# Substitutions in a minibinder against an Oceanobacillus IrrE-like protein

The starting design is a mostly helical minibinder of 69 residues, set against the strands of an IrrE N-terminal-like domain-containing protein from Oceanobacillus.

Target sequence: MYYSDVEKFVEVLYKQLNIQTPAELSISAIAQALNIEIIYAASVSMRIDNYIVLPNTSQQNIWQCFGHELCHYFFHEGDQRFMHSLFVDLQENQANHFAYHFCIPTFMLDQLHIENVYDILQHFPVEFSFALHRLEMYHNNHFSLYEKTASYLTG

Starting design: PSPERRSEIHRGLIDVLIAAAGGDIDDPELRRILAKPGKTRDDLRRVLQILSFATGGLFVFDDDPPPVQ

Nothing here is measured: the structures are predictions, and each effect on binding is a computational judgment of the modelled interface. Target residues are always labelled as such, and all others belong to the binder.

The binder's short strand and flanking loops run along a target strand, with backbone hydrogen bonds from L58, V60 and D62 to target A42, Y40 and I38, respectively. Helix 1 lays I9, L13 and V16 across the patch around target M46, I48 and Y51, while H10 hydrogen-bonds to that tyrosine. Helix 3 brings L44 to target Y51 and L48 to target I39, and F61 touches both. Salt bridges join R6 to target D49 and R41 to target E37. Each trial modifies the incumbent, the best design so far.

1. With R6Q and R41V, the design is predicted to bind far worse. Neither replacement can keep the arginines' salt bridges to target D49 and E37, and the binder is no longer placed reliably. Charge pairing probably helps hold it in position, although the two losses cannot be weighed separately.

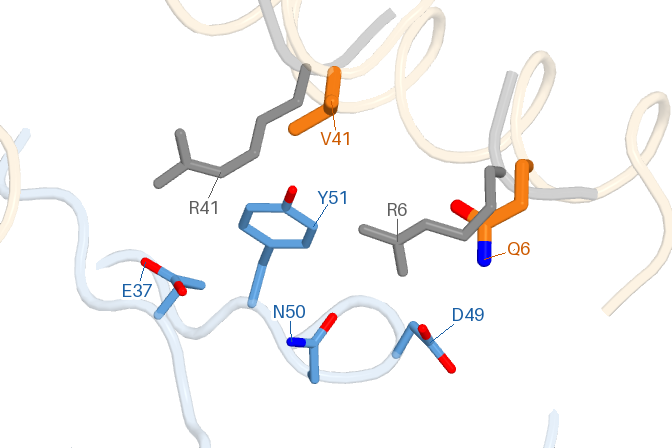
R6Q and R41V beside target E37, D49, N50 and Y51, with old side chains gray, new ones orange and target residues blue. Here and below, any dashes link polar atoms that lie close in one sampled model; the text follows the consensus of the predictions, so the two can differ.

2. A20L is computed to be unfavorable. The alanine in helix 1 only grazes target A42 and V44, whereas leucine rests firmly on the valine. However, L58 loses its backbone hydrogen bond to target A42, and F59 loses its packing there. The extra bulk seems to gain a local contact by prying open the strand pairing.

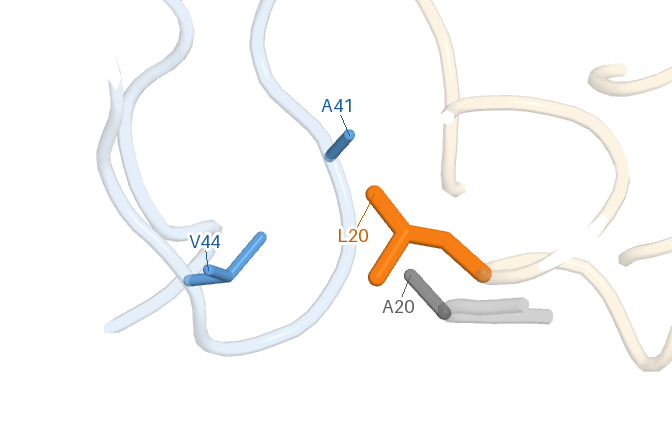
A20L with target A41 and V44.

3. V16L and L17F enlarge neighboring residues of helix 1, and the modelled interface deteriorates sharply. V16 sits on target M46 in the incumbent, with L17 just reaching target I39, A41 and V53. The variant has no dependable pose to inspect, but crowding is plausible: a light contact need not mean there is room for a ring.

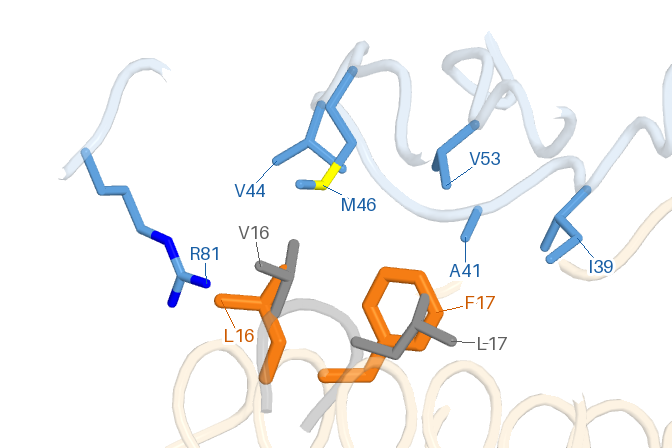
V16L and L17F among target I39, A41, V44, M46, V53 and R81.

4. Combining I9V with D62Y gives what is expected to be a weaker binder. Valine keeps the isoleucine's contacts with target I48, D49 and Y51. In the loop after the strand, tyrosine lies against target I39, giving up the aspartate's hydrogen bond to target S28, backbone bond to target I38 and packing on target I38 and Y40. F59 also leaves target A42. The contacts point toward D62Y as the costlier substitution.

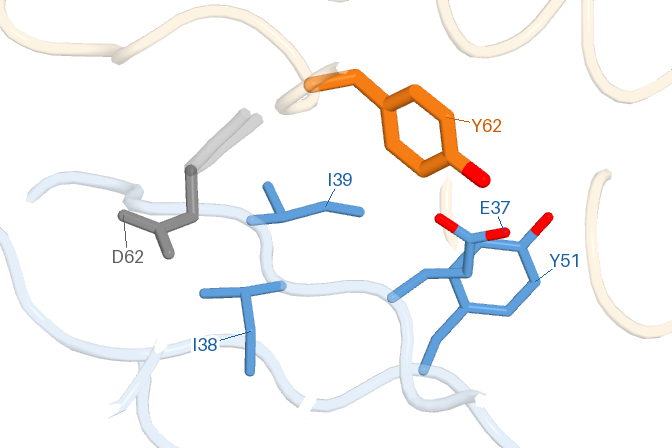
D62Y near target E37, I38, I39 and Y51, with the old binder laid onto the new pose.

5. L48M alone is predicted to bind much more weakly. The leucine in helix 3 rests on target I39, and with methionine no convincing binding mode emerges. Since both side chains are hydrophobic and similar in size, the site may depend on leucine's branched, less flexible shape.

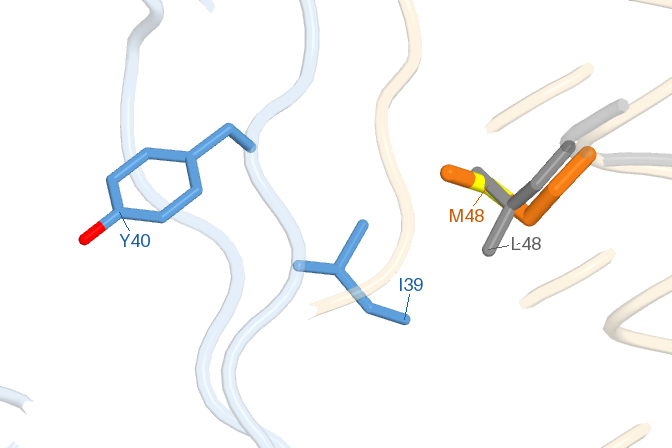
L48M beside target I39 and Y40.

6. G38V, L44V, L48Q and G57L together are computed to be strongly unfavorable. Beforehand, L44 and L48 cover target Y51 and I39, loop residue G57 brushes target N56, and G38 has no steady partner. Afterwards the binder's position is uncertain. A polar amide against target I39 is a reasonable suspect, given the preceding trial, but is not tested alone.

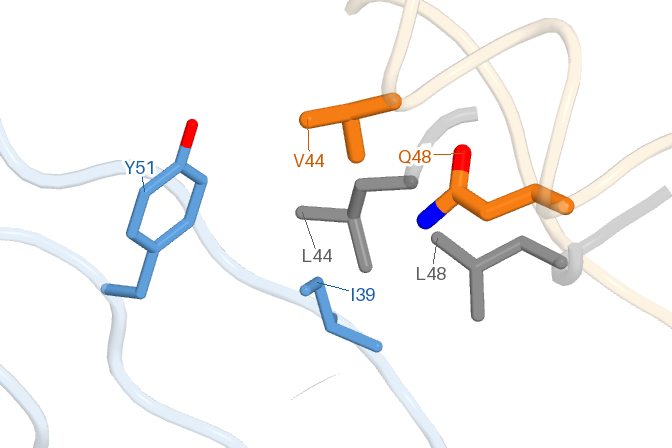
L44V and L48Q near target I39 and Y51, with the variant laid onto the earlier pose.

7. With G12Q, the modelled interface improves. Glycine in helix 1 makes only a glancing contact with target R81, whereas glutamine packs against target I48, and L44 gains a contact with target I39. The side chain probably covers more of the hydrophobic patch, and replacing glycine may also steady the helix. This variant becomes the incumbent.

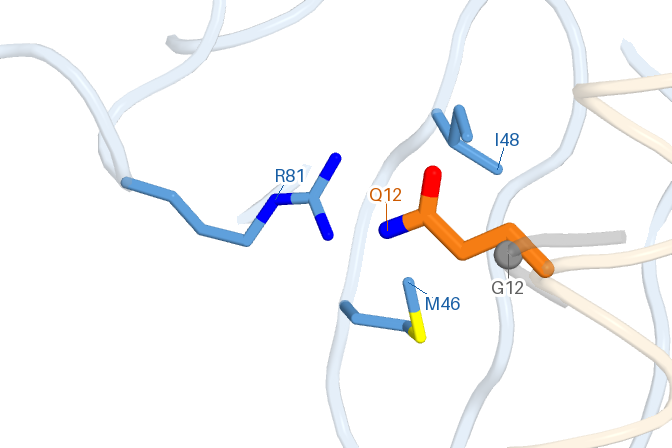
G12Q with target M46, I48 and R81.

8. Adding I9V and D62F yields a design predicted to bind worse. Valine again keeps the same partners, while phenylalanine, like tyrosine before it, trades the bonds to target S28 and I38 for contact with target I39. The pose shifts and P65 meets target Y40. A ring at 62 appears to disturb this end of the pairing, though I9V accompanies it both times.

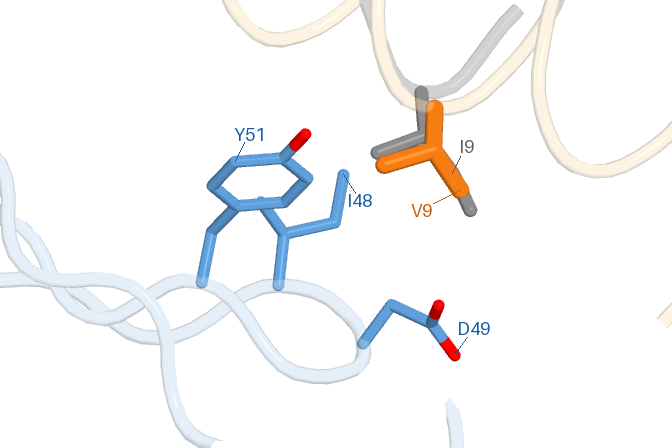
I9V against target I48, D49 and Y51.

9. L44Y, F59A, V60L and D62E make the modelled interface deteriorate badly. All four alter contact residues: L44 on target I39 and Y51, F59 on target A41 and A42, V60 on target Y40, and D62 at target S28, I38 and Y40. No reliable pose remains. Removing one ring while enlarging three other side chains probably spoils the fit along the target strand.

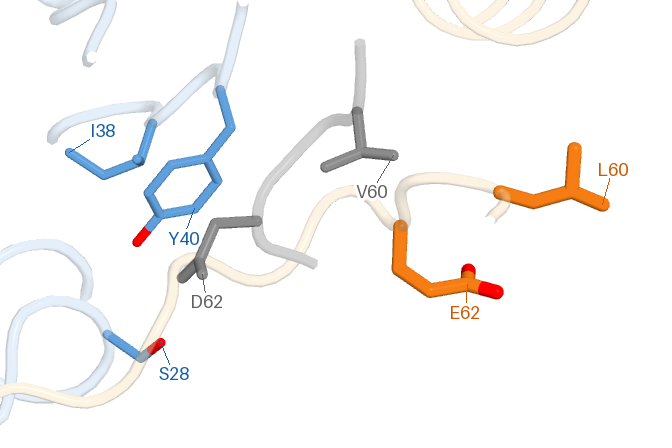
D62E and V60L near target S28, I38 and Y40, with the variant superposed on the earlier pose.

10. The variant carrying I9W, V16W, A20W and F59W is expected to be a far weaker binder. In the incumbent, I9 fits against target I48, D49 and Y51, V16 against target V44 and M46, and A20 and F59 lie by target A42. The variant cannot be placed with confidence, likely because so many bulky indoles keep the surfaces from meeting.

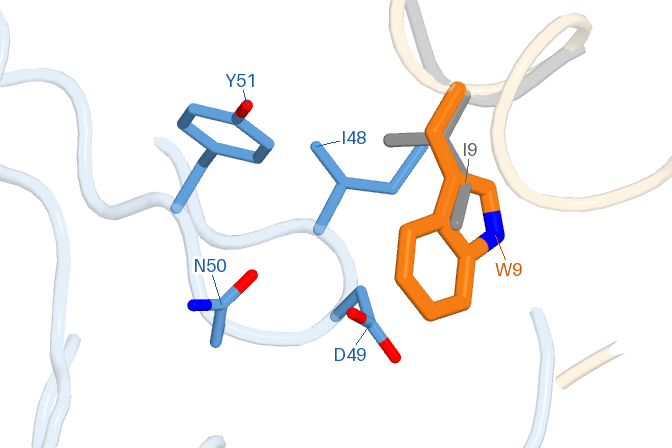
I9W near target I48, D49, N50 and Y51, with the variant laid onto the earlier pose.

11. I9H, Q12M, L44Y and D62R are computed to be highly unfavorable as a set. They alter the packing over target I39, I48 and Y51 and put a long cation where a short acid meets target S28. With the new arrangement unresolved, the contacts cannot say which matters most.

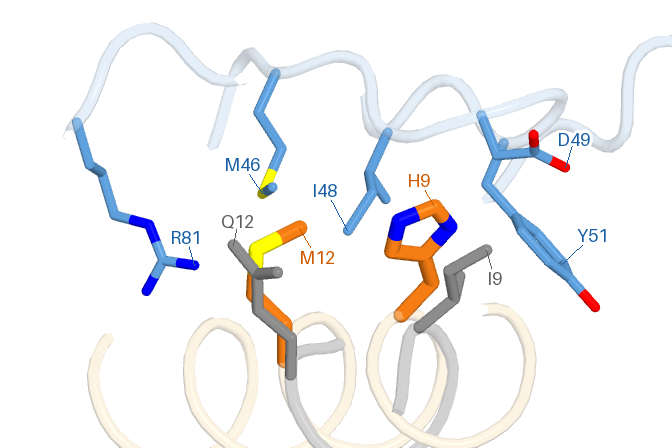
I9H and Q12M near target M46, I48, D49, Y51 and R81, with the variant superposed on the earlier pose.

12. After I9K and F59V, predicted binding is much weaker. Lysine brings a charge to a position that packs against target I48 and Y51, and valine removes the ring lying over target A41 and A42. One might hope for a salt bridge from lysine to nearby target D49, but there is no trustworthy pose to support one.

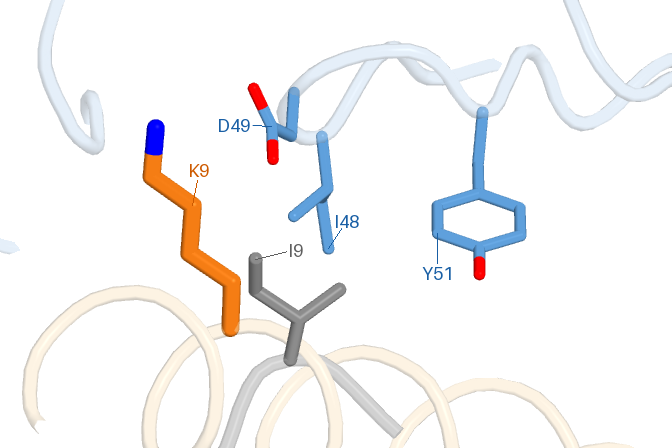
I9K beside target I48, D49 and Y51.

13. With R5K, Q12Y, R41E and F61V, the modelled interface deteriorates. Tyrosine spreads over target M46, I48 and R81, L13 gains target M46, and P65 reaches target Y40. Against that, E41 faces target E37 with like charge, and V61 loses the ring's packing on target I39 and Y51. L44 also leaves target I39, and D62 lets go of target S28 and Y40. Position 5 has no steady contact either way. Repulsion and lost packing presumably outweigh the gains.

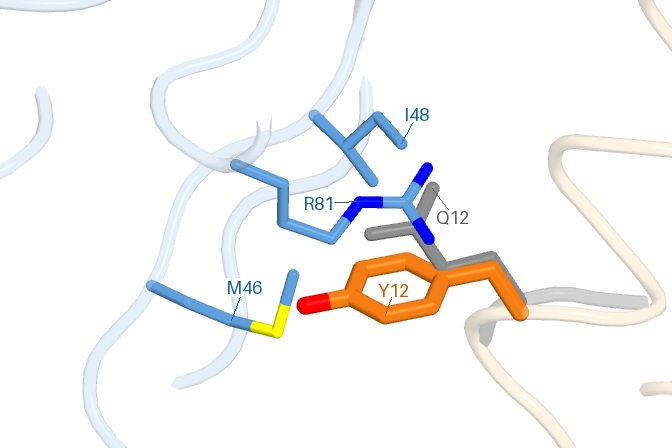
Q12Y with target M46, I48 and R81.

14. P1M, G38T, L48K and G57L produce a design predicted to bind far more weakly. In the incumbent, P1 and G38 have little or no contact, the G57 backbone hydrogen-bonds to target N56, and L48 covers target I39. The variant finds no well-defined position. Burying lysine against an isoleucine would be costly, making L48K the likeliest cause.

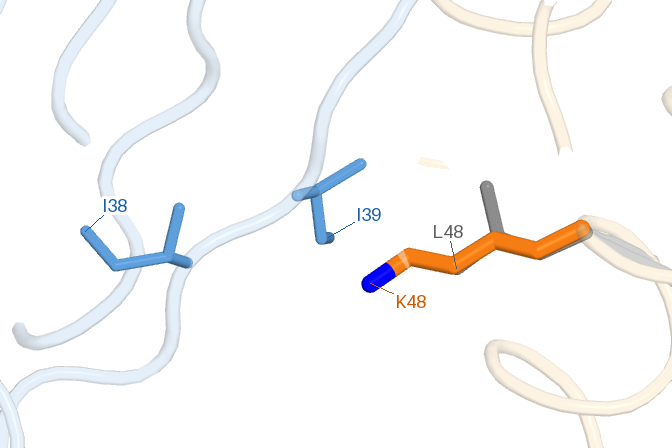
L48K near target I38 and I39, with the variant laid onto the earlier pose.

15. Pairing L48Q with D62E is computed to be very unfavorable. Glutamine puts a polar group by target I39, and glutamate keeps the charge at 62 but may overreach target S28. Either could explain why the binder no longer docks convincingly, though only position 48 has shown its sensitivity in isolation.

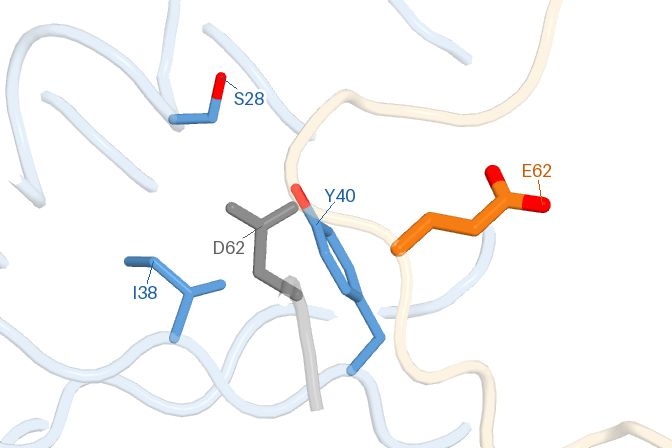
D62E with target S28, I38 and Y40.

16. A much weaker binder is expected from L44V, L48K, L51A and D62F. The set again places a charge by target I39 and a ring at 62, and it shortens L44. L51 has no steady target contact, so trimming it might act through the binder's own fold. The pose is too uncertain to apportion the damage.

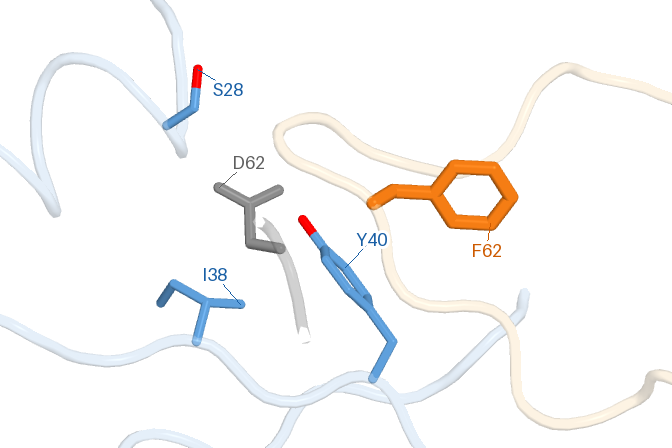
D62F beside target S28, I38 and Y40.

17. With Q12I and D63G, the design is predicted to bind more tightly. Isoleucine keeps the contact with target I48 using a wholly hydrophobic side chain, and L13 gains target M46. D63 has no steady partner in the incumbent, but the glycine backbone hydrogen-bonds to target S28. D62 gives up that bond and its packing on target I38 and Y40, ending near the like charge of target E37. Better hydrophobic matching or a more flexible, less acidic loop could be responsible. Both substitutions are carried forward.

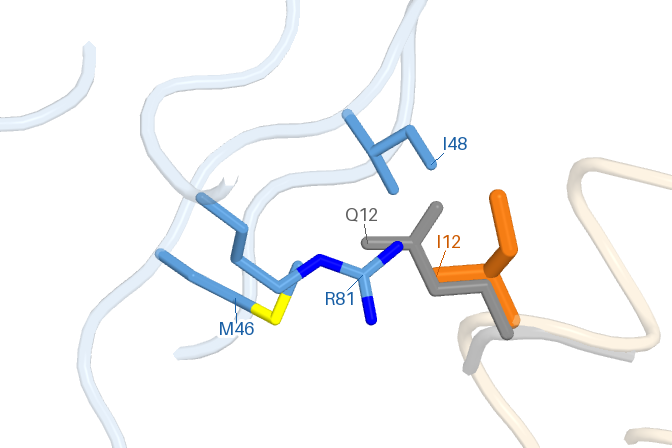
Q12I with target M46, I48 and R81.

18. I12Q, L44V, F53R and G57L come together, and the modelled interface improves. The new side chains do little directly: Q12 skims target I48 and R81, V44 only just reaches target I39, L57 brushes target A42, and position 53 still has no steady partner. Elsewhere, L13 gains target I39, L58 packs against target N56, and D62 recovers its bond to target S28. Backbone bonds to target N56 are lost, as are the contacts of I9 with target I48 and L13 with target M46. This exchange does not clearly explain the gain, and all four substitutions pass into the incumbent.

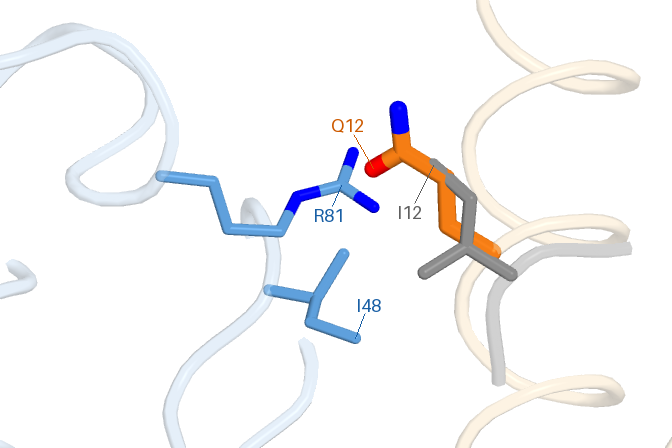
I12Q beside target I48 and R81.

19. F59Y and V60Y leave predicted binding about the same. Y60 keeps the backbone bond to target Y40 and adds packing there, while V16, L17 and L57 gain target I48, V53 and A42, respectively. Y59 holds target A41 but loses target A42, and L58 loses its bond to that alanine and its packing on target N56. Gains and losses appear to cancel, and the incumbent stays.

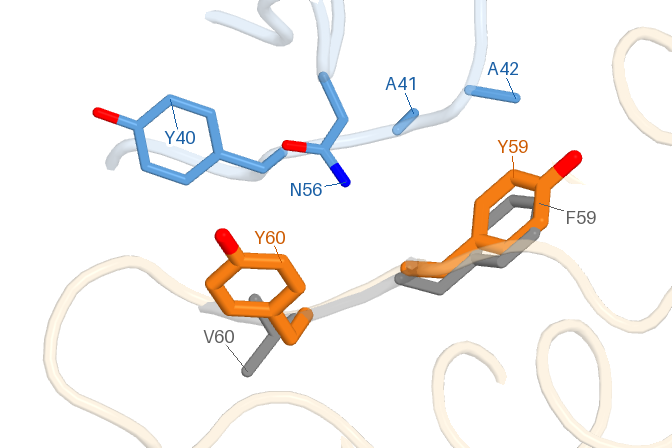
F59Y and V60Y with target Y40, A41, A42 and N56.

The best design overall comes from trial 18 and is predicted to bind far better than the start, with a confidently modelled interface. It differs from the start by G12Q, L44V, F53R, G57L and D63G.

Final design: PSPERRSEIHRQLIDVLIAAAGGDIDDPELRRILAKPGKTRDDVRRVLQILSRATGLLFVFDGDPPPVQ

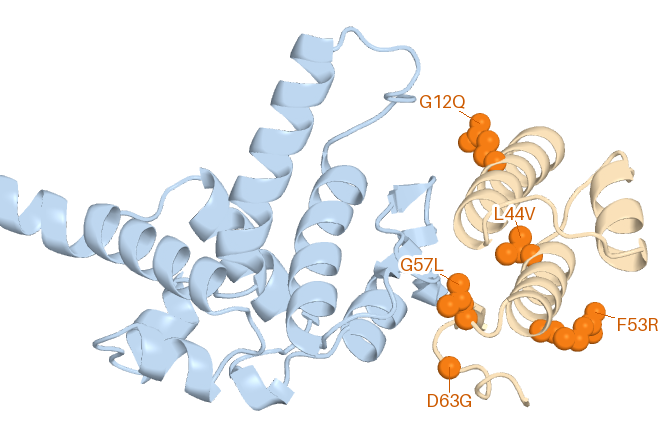
The whole final complex, with the target pale blue, the binder pale orange and side chains that differ from the start as orange spheres.

The predictions favor a binder that pairs its backbone with target I38, Y40 and A42 through positions 62, 60 and 58, and covers the adjoining hydrophobic surface with closely fitting side chains. That means aliphatic residues at 9, 13 and 16 around target M46, I48 and Y51, leucine at 48 on target I39, and aromatic rings at 59 and 61. Around these, they favor arginines at 6 and 41 facing target D49 and E37, H10 bonded to target Y51, and aspartate at 62 by target S28. Glutamine is preferred to glycine at 12, the only gain traced to a single substitution. In combination with other changes, isoleucine at 12, valine at 44, glycine at 63 and tyrosines at 59 and 60 are all accommodated.

The predictions argue most directly against replacing L48, even with methionine, and against extra bulk at 20. Combined substitutions also warn against losing the salt bridges, shrinking the rings at 59 and 61, enlarging D62, and crowding positions 9, 16 and 17 with aromatics. Extra side-chain contact brings no predicted gain in these trials when it costs a backbone bond of the strand pairing.